Biochemist: Which surface does this nanobody cover on its target, a DUF222 domain-containing protein from Mycolicibacterium?

Target: MTSECDVAWELVECVRARLTIAELNNTYVNLGIGEFDAVIQAAMTVVERERLSVPDSLADMLHDWRLAHHPDGAAADRLTRQIAQCRLSSDFTMR

Starting nanobody: QVQLVESGGGLVQSGDSLRLSCTASGRIFSNSVLGWYRQAPGKRRELVADISINGRTTYADSVKGRFTISRDNTKDTVYLQMNSLKPEDTAVYYCNAIDAFTYEEYWGKGTQVTVSS

Predicted starting complex, target first:
């Protein structure tokens, strides 16, 4: 079972180079105080904006995380699209 | 193999309306987030509108107030009502479905919408 902390840190590694200064500050503050849910959601917005792909193992971890922490609601709807499309972002971004 | 089939595209004049439909060949929409995307020549495919399994909708700023997405799960169909069409809306429109539990993603082949001035 992969922890929310592990998901957050791995996802930040994928998006770090694309963060604005404000996003960088907020991300590392939230990592430091243990607000991993906020980190993941903000990072997924960056993944979507930049049309990045993530490794399949991380996408699987994000899938399980979303189902466990956001089973329904507006965040679940947004995250469902974001997570599905980062598995195939090379097709999505190149098309 | 599930196929999504769009219909309702065509050539219209500025100010006209069109209604796009997209139907799945299997019963996949009840657990799916549904969306309409468009791609103009030389541009990247962009989200136009989506609708959640619970009916929550999101629209691109450029279409807010003019376009309406809706779904009918009993027919496995999603619609895009496009009013007050502009030449800038000219694109191939694609239907998209993402199962919220398996994360399987489906795309249609697209339908051309052309708006002349």
């Amino acid at each position: 079972m992969t922890s929310e902390c592990d998901v957050a840190w791995e996802l930040v590694e994928c998006v770090r180079a694309r963060l604005t200064i404000a996003e960088l500050n907020n991300t590392y503050v939230n990592l430091g105080i243990g607000e991993f849910d906020a980190v993941i959601q903000a990072a997924m917005t960056v993944v979507e904006r930049e049309r990045l792909s993530v490794p399949d193992s991380l996408a699987d971890m994000l899938h399980d995380w979303r189902l466990a922490h956001h089973p329904d609601g507006a965040a679940a709807d947004r995250l469902t699209r974001q997570i599905a499309q980062c598995r195939l972002s090379s097709d999505f971004t190149m098309r | 193999q599930v196929q999504l089939v769009e219909s309702g595209g065509g050539l219209v004049q500025s100010g006209d309306s069109l209604r796009l439909s997209c139907t799945a060949s299997g019963r996949i929409f009840s657990n799916s987030v549904l969306g309409w995307y468009r791609q103009a020549p030389g541009k990247r495919r962009e989200l136009v509108a989506d609708i959640s399994i619970n009916g929550r909708t999101t629209y691109a700023d450029s279409v807010k107030g003019r376009f309406t997405i809706s779904r009918d799960n009993t027919k496995d169909t999603v619609y895009l009502q496009m009013n007050s069409l502009k030449p800038e809306d000219t694109a191939v429109y694609y239907c998209n479905a993402i199962d919220a539990f398996t994360y399987e993603e489906y795309w249609g082949k697209g339908t051309q919408v052309t708006v002349s001035s």

Structural biologist: A largely helical, polar patch, including target H63, R66, D77, T80, R81, A84 and Q85. Numbering runs sequentially along each chain, not by an antibody scheme. Every structure and effect on binding here comes from computation, not experiment.

Biochemist: Each step edits the template, the best nanobody so far. Do F101H and E105Q together, in CDR3, favour binding or disfavour it?

Structural biologist: They are predicted to disfavour it. In the template, F101's backbone hydrogen-bonds to target H63, and E105 to target Q85. The variant has no reliable pose, so neither edit can be singled out.

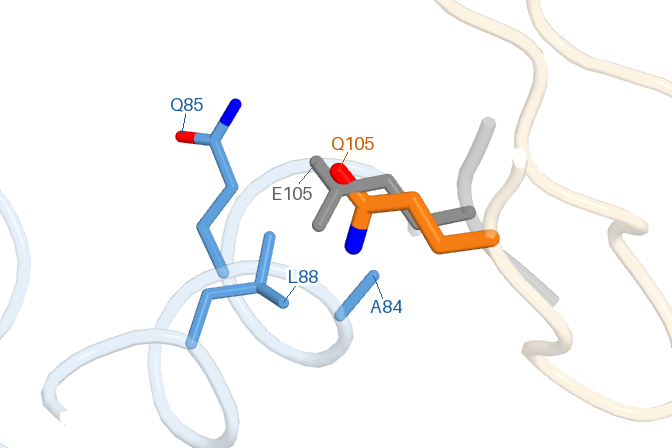
E105Q near target A84, Q85 and L88, with the old side chain gray, the new one orange and target residues blue. In every panel, a dashed line is a polar contact in that particular model; the text follows the consensus of the predictions, so the two can differ.

Biochemist: Rank V33I, in CDR1, against the template: which binds more strongly?

Structural biologist: The variant appears stronger in the model, and becomes the template. Valine rests against target T80; isoleucine keeps that contact and also reaches D77. Its extra carbon probably fills spare room.

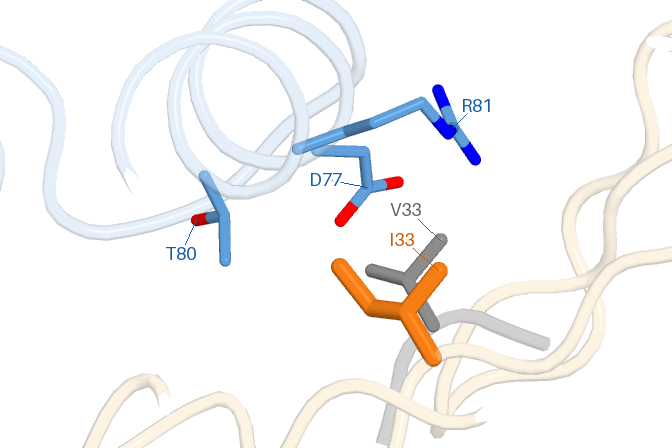
V33I with target D77, T80 and R81.

Biochemist: Does the S52N variant, in CDR2, lose affinity?

Structural biologist: Yes, a loss is predicted. In this template, serine simply lies against target D77, while asparagine adds a hydrogen bond to it. That looks helpful, so the contacts don't explain the result.

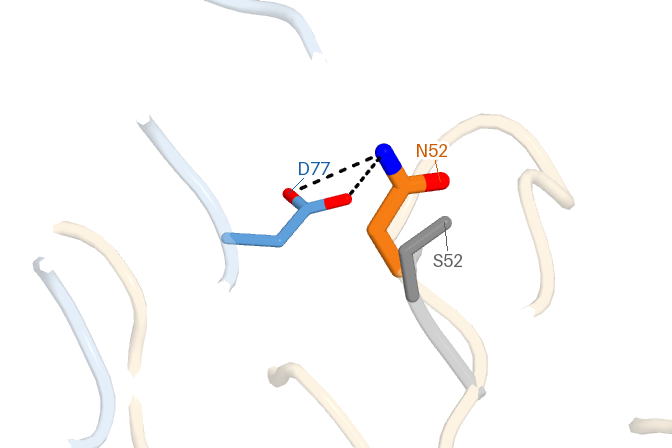
S52N beside target D77.

Biochemist: Is I33F a stronger or weaker binder than the template?

Structural biologist: Weaker, by prediction. Phenylalanine still touches target D77 but loses T80, and nanobody I98 loses contact with target Q85. The rigid ring may be too bulky here.

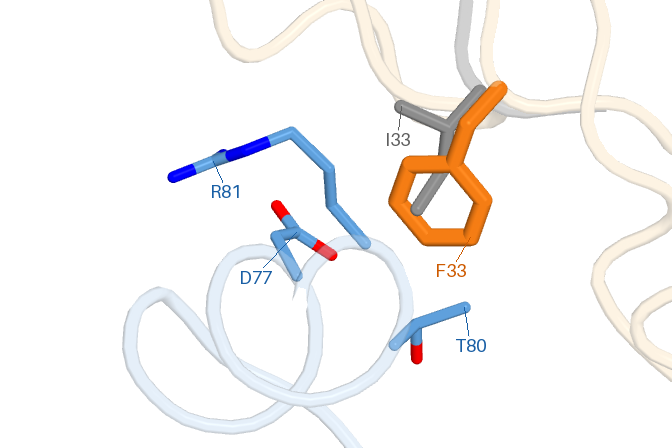
I33F with target D77, T80 and R81.

Biochemist: Does S52N combined with Y103N, in CDR3, favour binding or disfavour it?

Structural biologist: The pair is predicted to favour it greatly, and both edits enter the template. N52 again hydrogen-bonds to target D77. Tyrosine 103 hydrogen-bonds to target H63 and R66 and lies against H63, T80, I83 and A84. The smaller asparagine keeps touching H63 and A84, but bonds instead to R87 and the backbone of T80.

Elsewhere, nanobody I98 loses target Q85, and nanobody W107 loses target D91. Since S52N alone does worse, I infer that Y103N drives the gain, though the edits may cooperate.

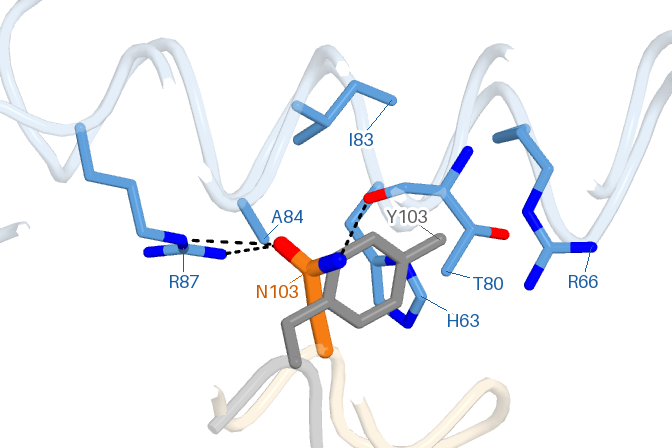
Y103N among target H63, R66, T80, I83, A84 and R87.

Biochemist: Rank I33L against the template: which binds more strongly?

Structural biologist: The variant, according to the prediction, so leucine is carried forward. It keeps target T80 and exchanges D77 for R81. Leucine branches farther from the backbone than isoleucine, which may fit better against T80's methyl group and the hydrocarbon stem of R81.

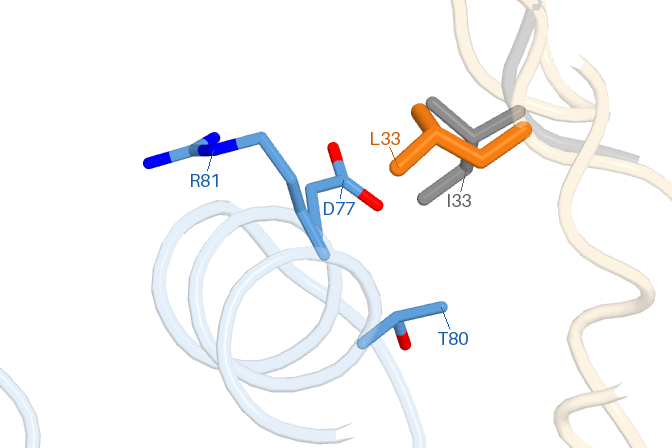
I33L with target D77, T80 and R81.

Biochemist: Does the E105H variant lose affinity?

Structural biologist: Yes, computed affinity falls. Histidine gives up glutamate's hydrogen bond to target Q85 and settles against S90 and F92. Nanobody Y37 loses its bond to Q85 too. Nanobody N96 and I98 gain contact with target F92, and N103 with target R87, but that apparently cannot replace the polar bonds.

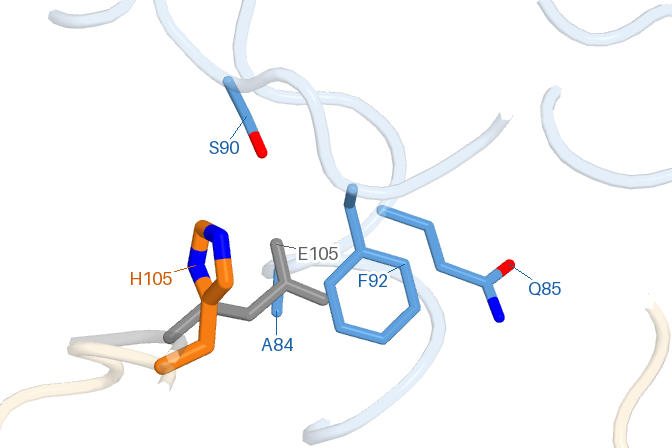
E105H with target A84, Q85, S90 and F92.

Biochemist: Is F101G stronger or weaker than the template?

Structural biologist: Neither; it is predicted to be about on par, and the template stays. The hydrogen bond to target H63 comes from the backbone, so glycine makes it too. The ring seems to contribute little.

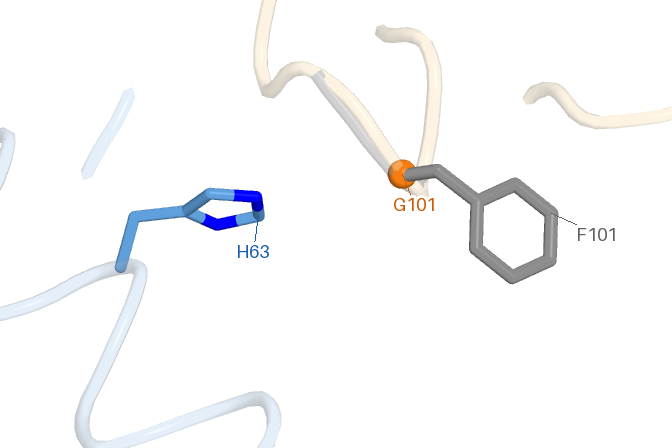
F101G beside target H63.

Biochemist: Does F101Y favour binding or disfavour it?

Structural biologist: Neither, the model suggests. The backbone bond to target H63 persists, and the added hydroxyl finds no partner on the target. Phenylalanine stays.

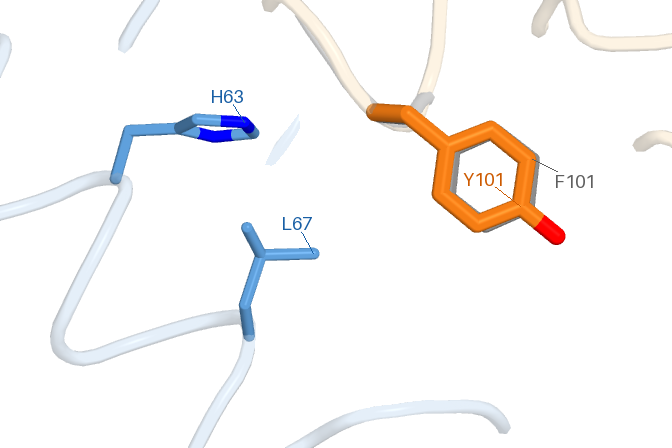
F101Y with target H63 and L67.

Biochemist: Rank T58N, in CDR2, against the template.

Structural biologist: They look equivalent in predicted binding. Neither threonine nor asparagine makes lasting contact with the target, which probably explains the indifference. The edit is not kept.

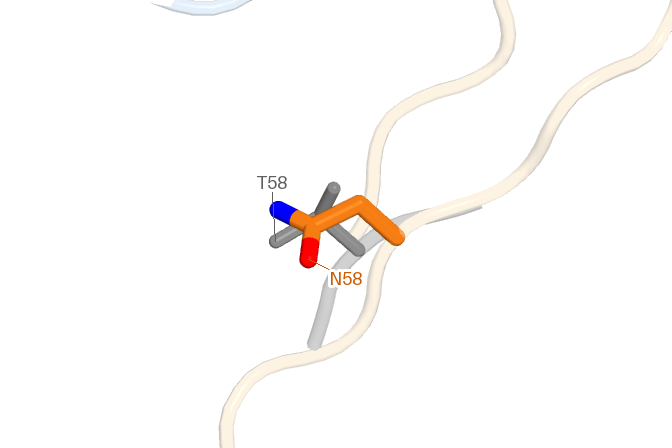
T58N, with no target residue close enough to draw.

Biochemist: Does the variant with D50E, in CDR2, and F101M lose affinity?

Structural biologist: No, predicted affinity is preserved. The longer glutamate retains aspartate's salt bridge with target R81. Methionine keeps the backbone bond to target H63 and adds contact with L67. Together they bring no clear gain, so neither is adopted.

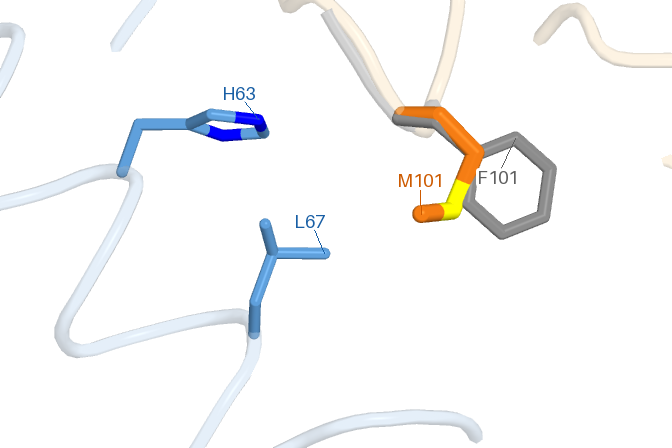
F101M with target H63 and L67.

Biochemist: Is D50N stronger or weaker than the template?

Structural biologist: About level in the prediction, so aspartate stays. Neutral asparagine loses the salt bridge and only grazes target R81. The bridge may earn little, since burying charged groups means stripping away their water.

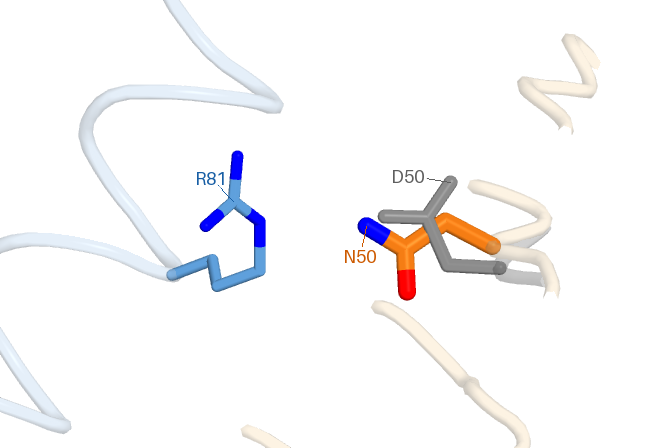
D50N beside target R81.

Biochemist: Does E105Q alone favour binding or disfavour it?

Structural biologist: Neither, as modelled, and it is not kept. Glutamine preserves the hydrogen bond to target Q85, touches A84 and bonds to its backbone, while nanobody N103 gains contact with target R87. Set beside histidine, this suggests that bonding to Q85 matters more than negative charge.

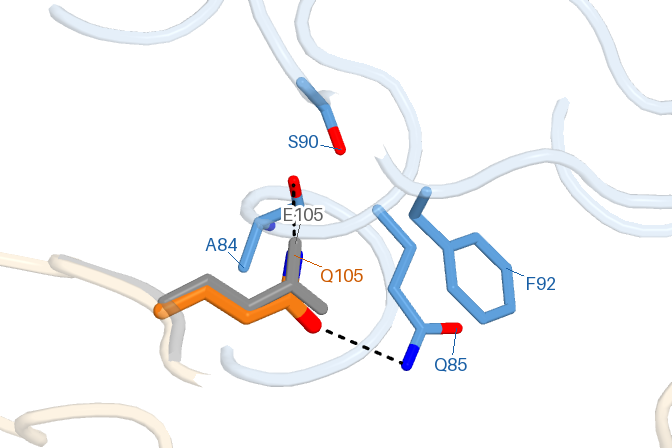
E105Q with target A84, Q85, S90 and F92.

Biochemist: Rank N52H together with I98P, in CDR3, against the template.

Structural biologist: The template is predicted to bind far more strongly. There, N52 bonds to target D77, and I98 lies across target T80, R81 and A84. The variant cannot be placed with confidence. Proline might distort CDR3, or histidine might crowd D77, but this step cannot separate them.

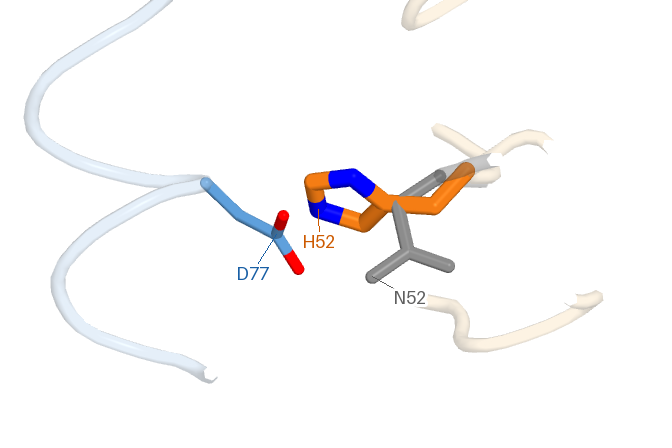
N52H near target D77, with the variant laid onto the earlier design's pose.

Biochemist: Does the N103Y variant lose affinity?

Structural biologist: Yes, the predicted loss is large. Tyrosine regains its bond to target R66 and its packing against T80 and I83, but forfeits asparagine's bonds to R87 and the T80 backbone. This isolates position 103: a compact amide with well-placed hydrogen bonds seems to suit it better than a broad ring.

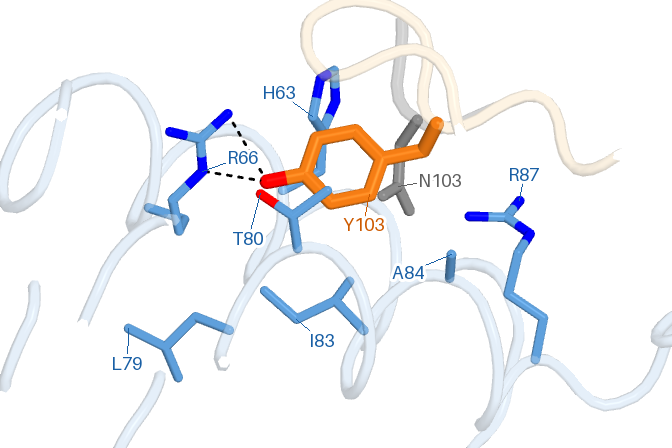
N103Y among target H63, R66, L79, T80, I83, A84 and R87.

Biochemist: Is N96Y, in CDR3, with E105Q stronger or weaker than the template?

Structural biologist: Weaker, the prediction says. Asparagine 96 only brushes target Q85, and tyrosine only brushes R81. Q105 engages target A84 but now lacks the bond to Q85. Nanobody Y37 and R45 gain contacts with target R81 and R95, respectively. Since E105Q alone makes little difference, the tyrosine may be disturbing its neighbours, alone or in combination.

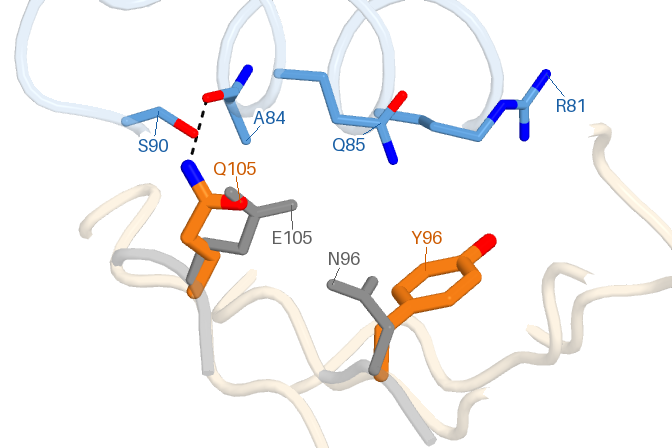
N96Y and E105Q with target R81, A84, Q85 and S90.

Biochemist: Which design comes out best overall?

Structural biologist: The one carrying V33L, S52N and Y103N. It is predicted to bind far better than the start, with a confidently modelled interface.

Final nanobody: QVQLVESGGGLVQSGDSLRLSCTASGRIFSNSLLGWYRQAPGKRRELVADININGRTTYADSVKGRFTISRDNTKDTVYLQMNSLKPEDTAVYYCNAIDAFTNEEYWGKGTQVTVSS

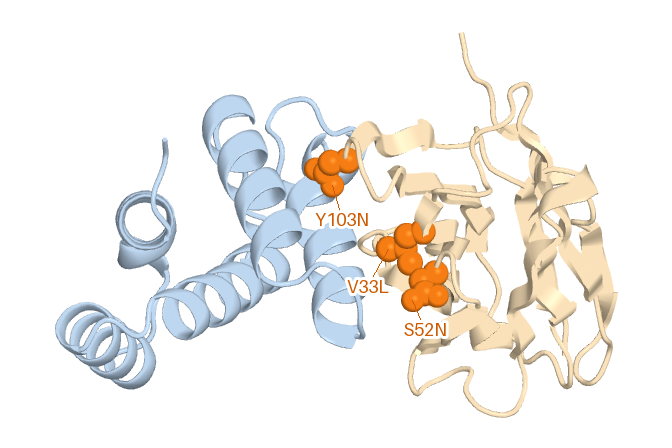
The final complex, with the target pale blue, the nanobody pale orange and side chains that differ from the start as orange spheres.

Biochemist: What does this target want from a binder?

Structural biologist: The predictions most clearly favour asparagine at nanobody 103, bonding to target R87 and the T80 backbone. They also favour an aliphatic side chain at 33, leucine being the best tried, against target T80 and R81. At 105, glutamate or glutamine serves, with the bond to target Q85 intact.

The best model also has nanobody I98 across target T80, R81 and A84, Y37 bonding to target Q85, and N52 and R56 engaging target D77, though none is shown to help on its own. Nanobody 101 works through its backbone and accepts glycine or tyrosine, while 50 and 58 tolerate asparagine.

The predictions argue against phenylalanine at 33, tyrosine at 103 and histidine at 105, and against the pairs N52H with I98P, N96Y with E105Q, and F101H with E105Q. On this surface, they favour close fit and well-placed hydrogen bonds over added bulk.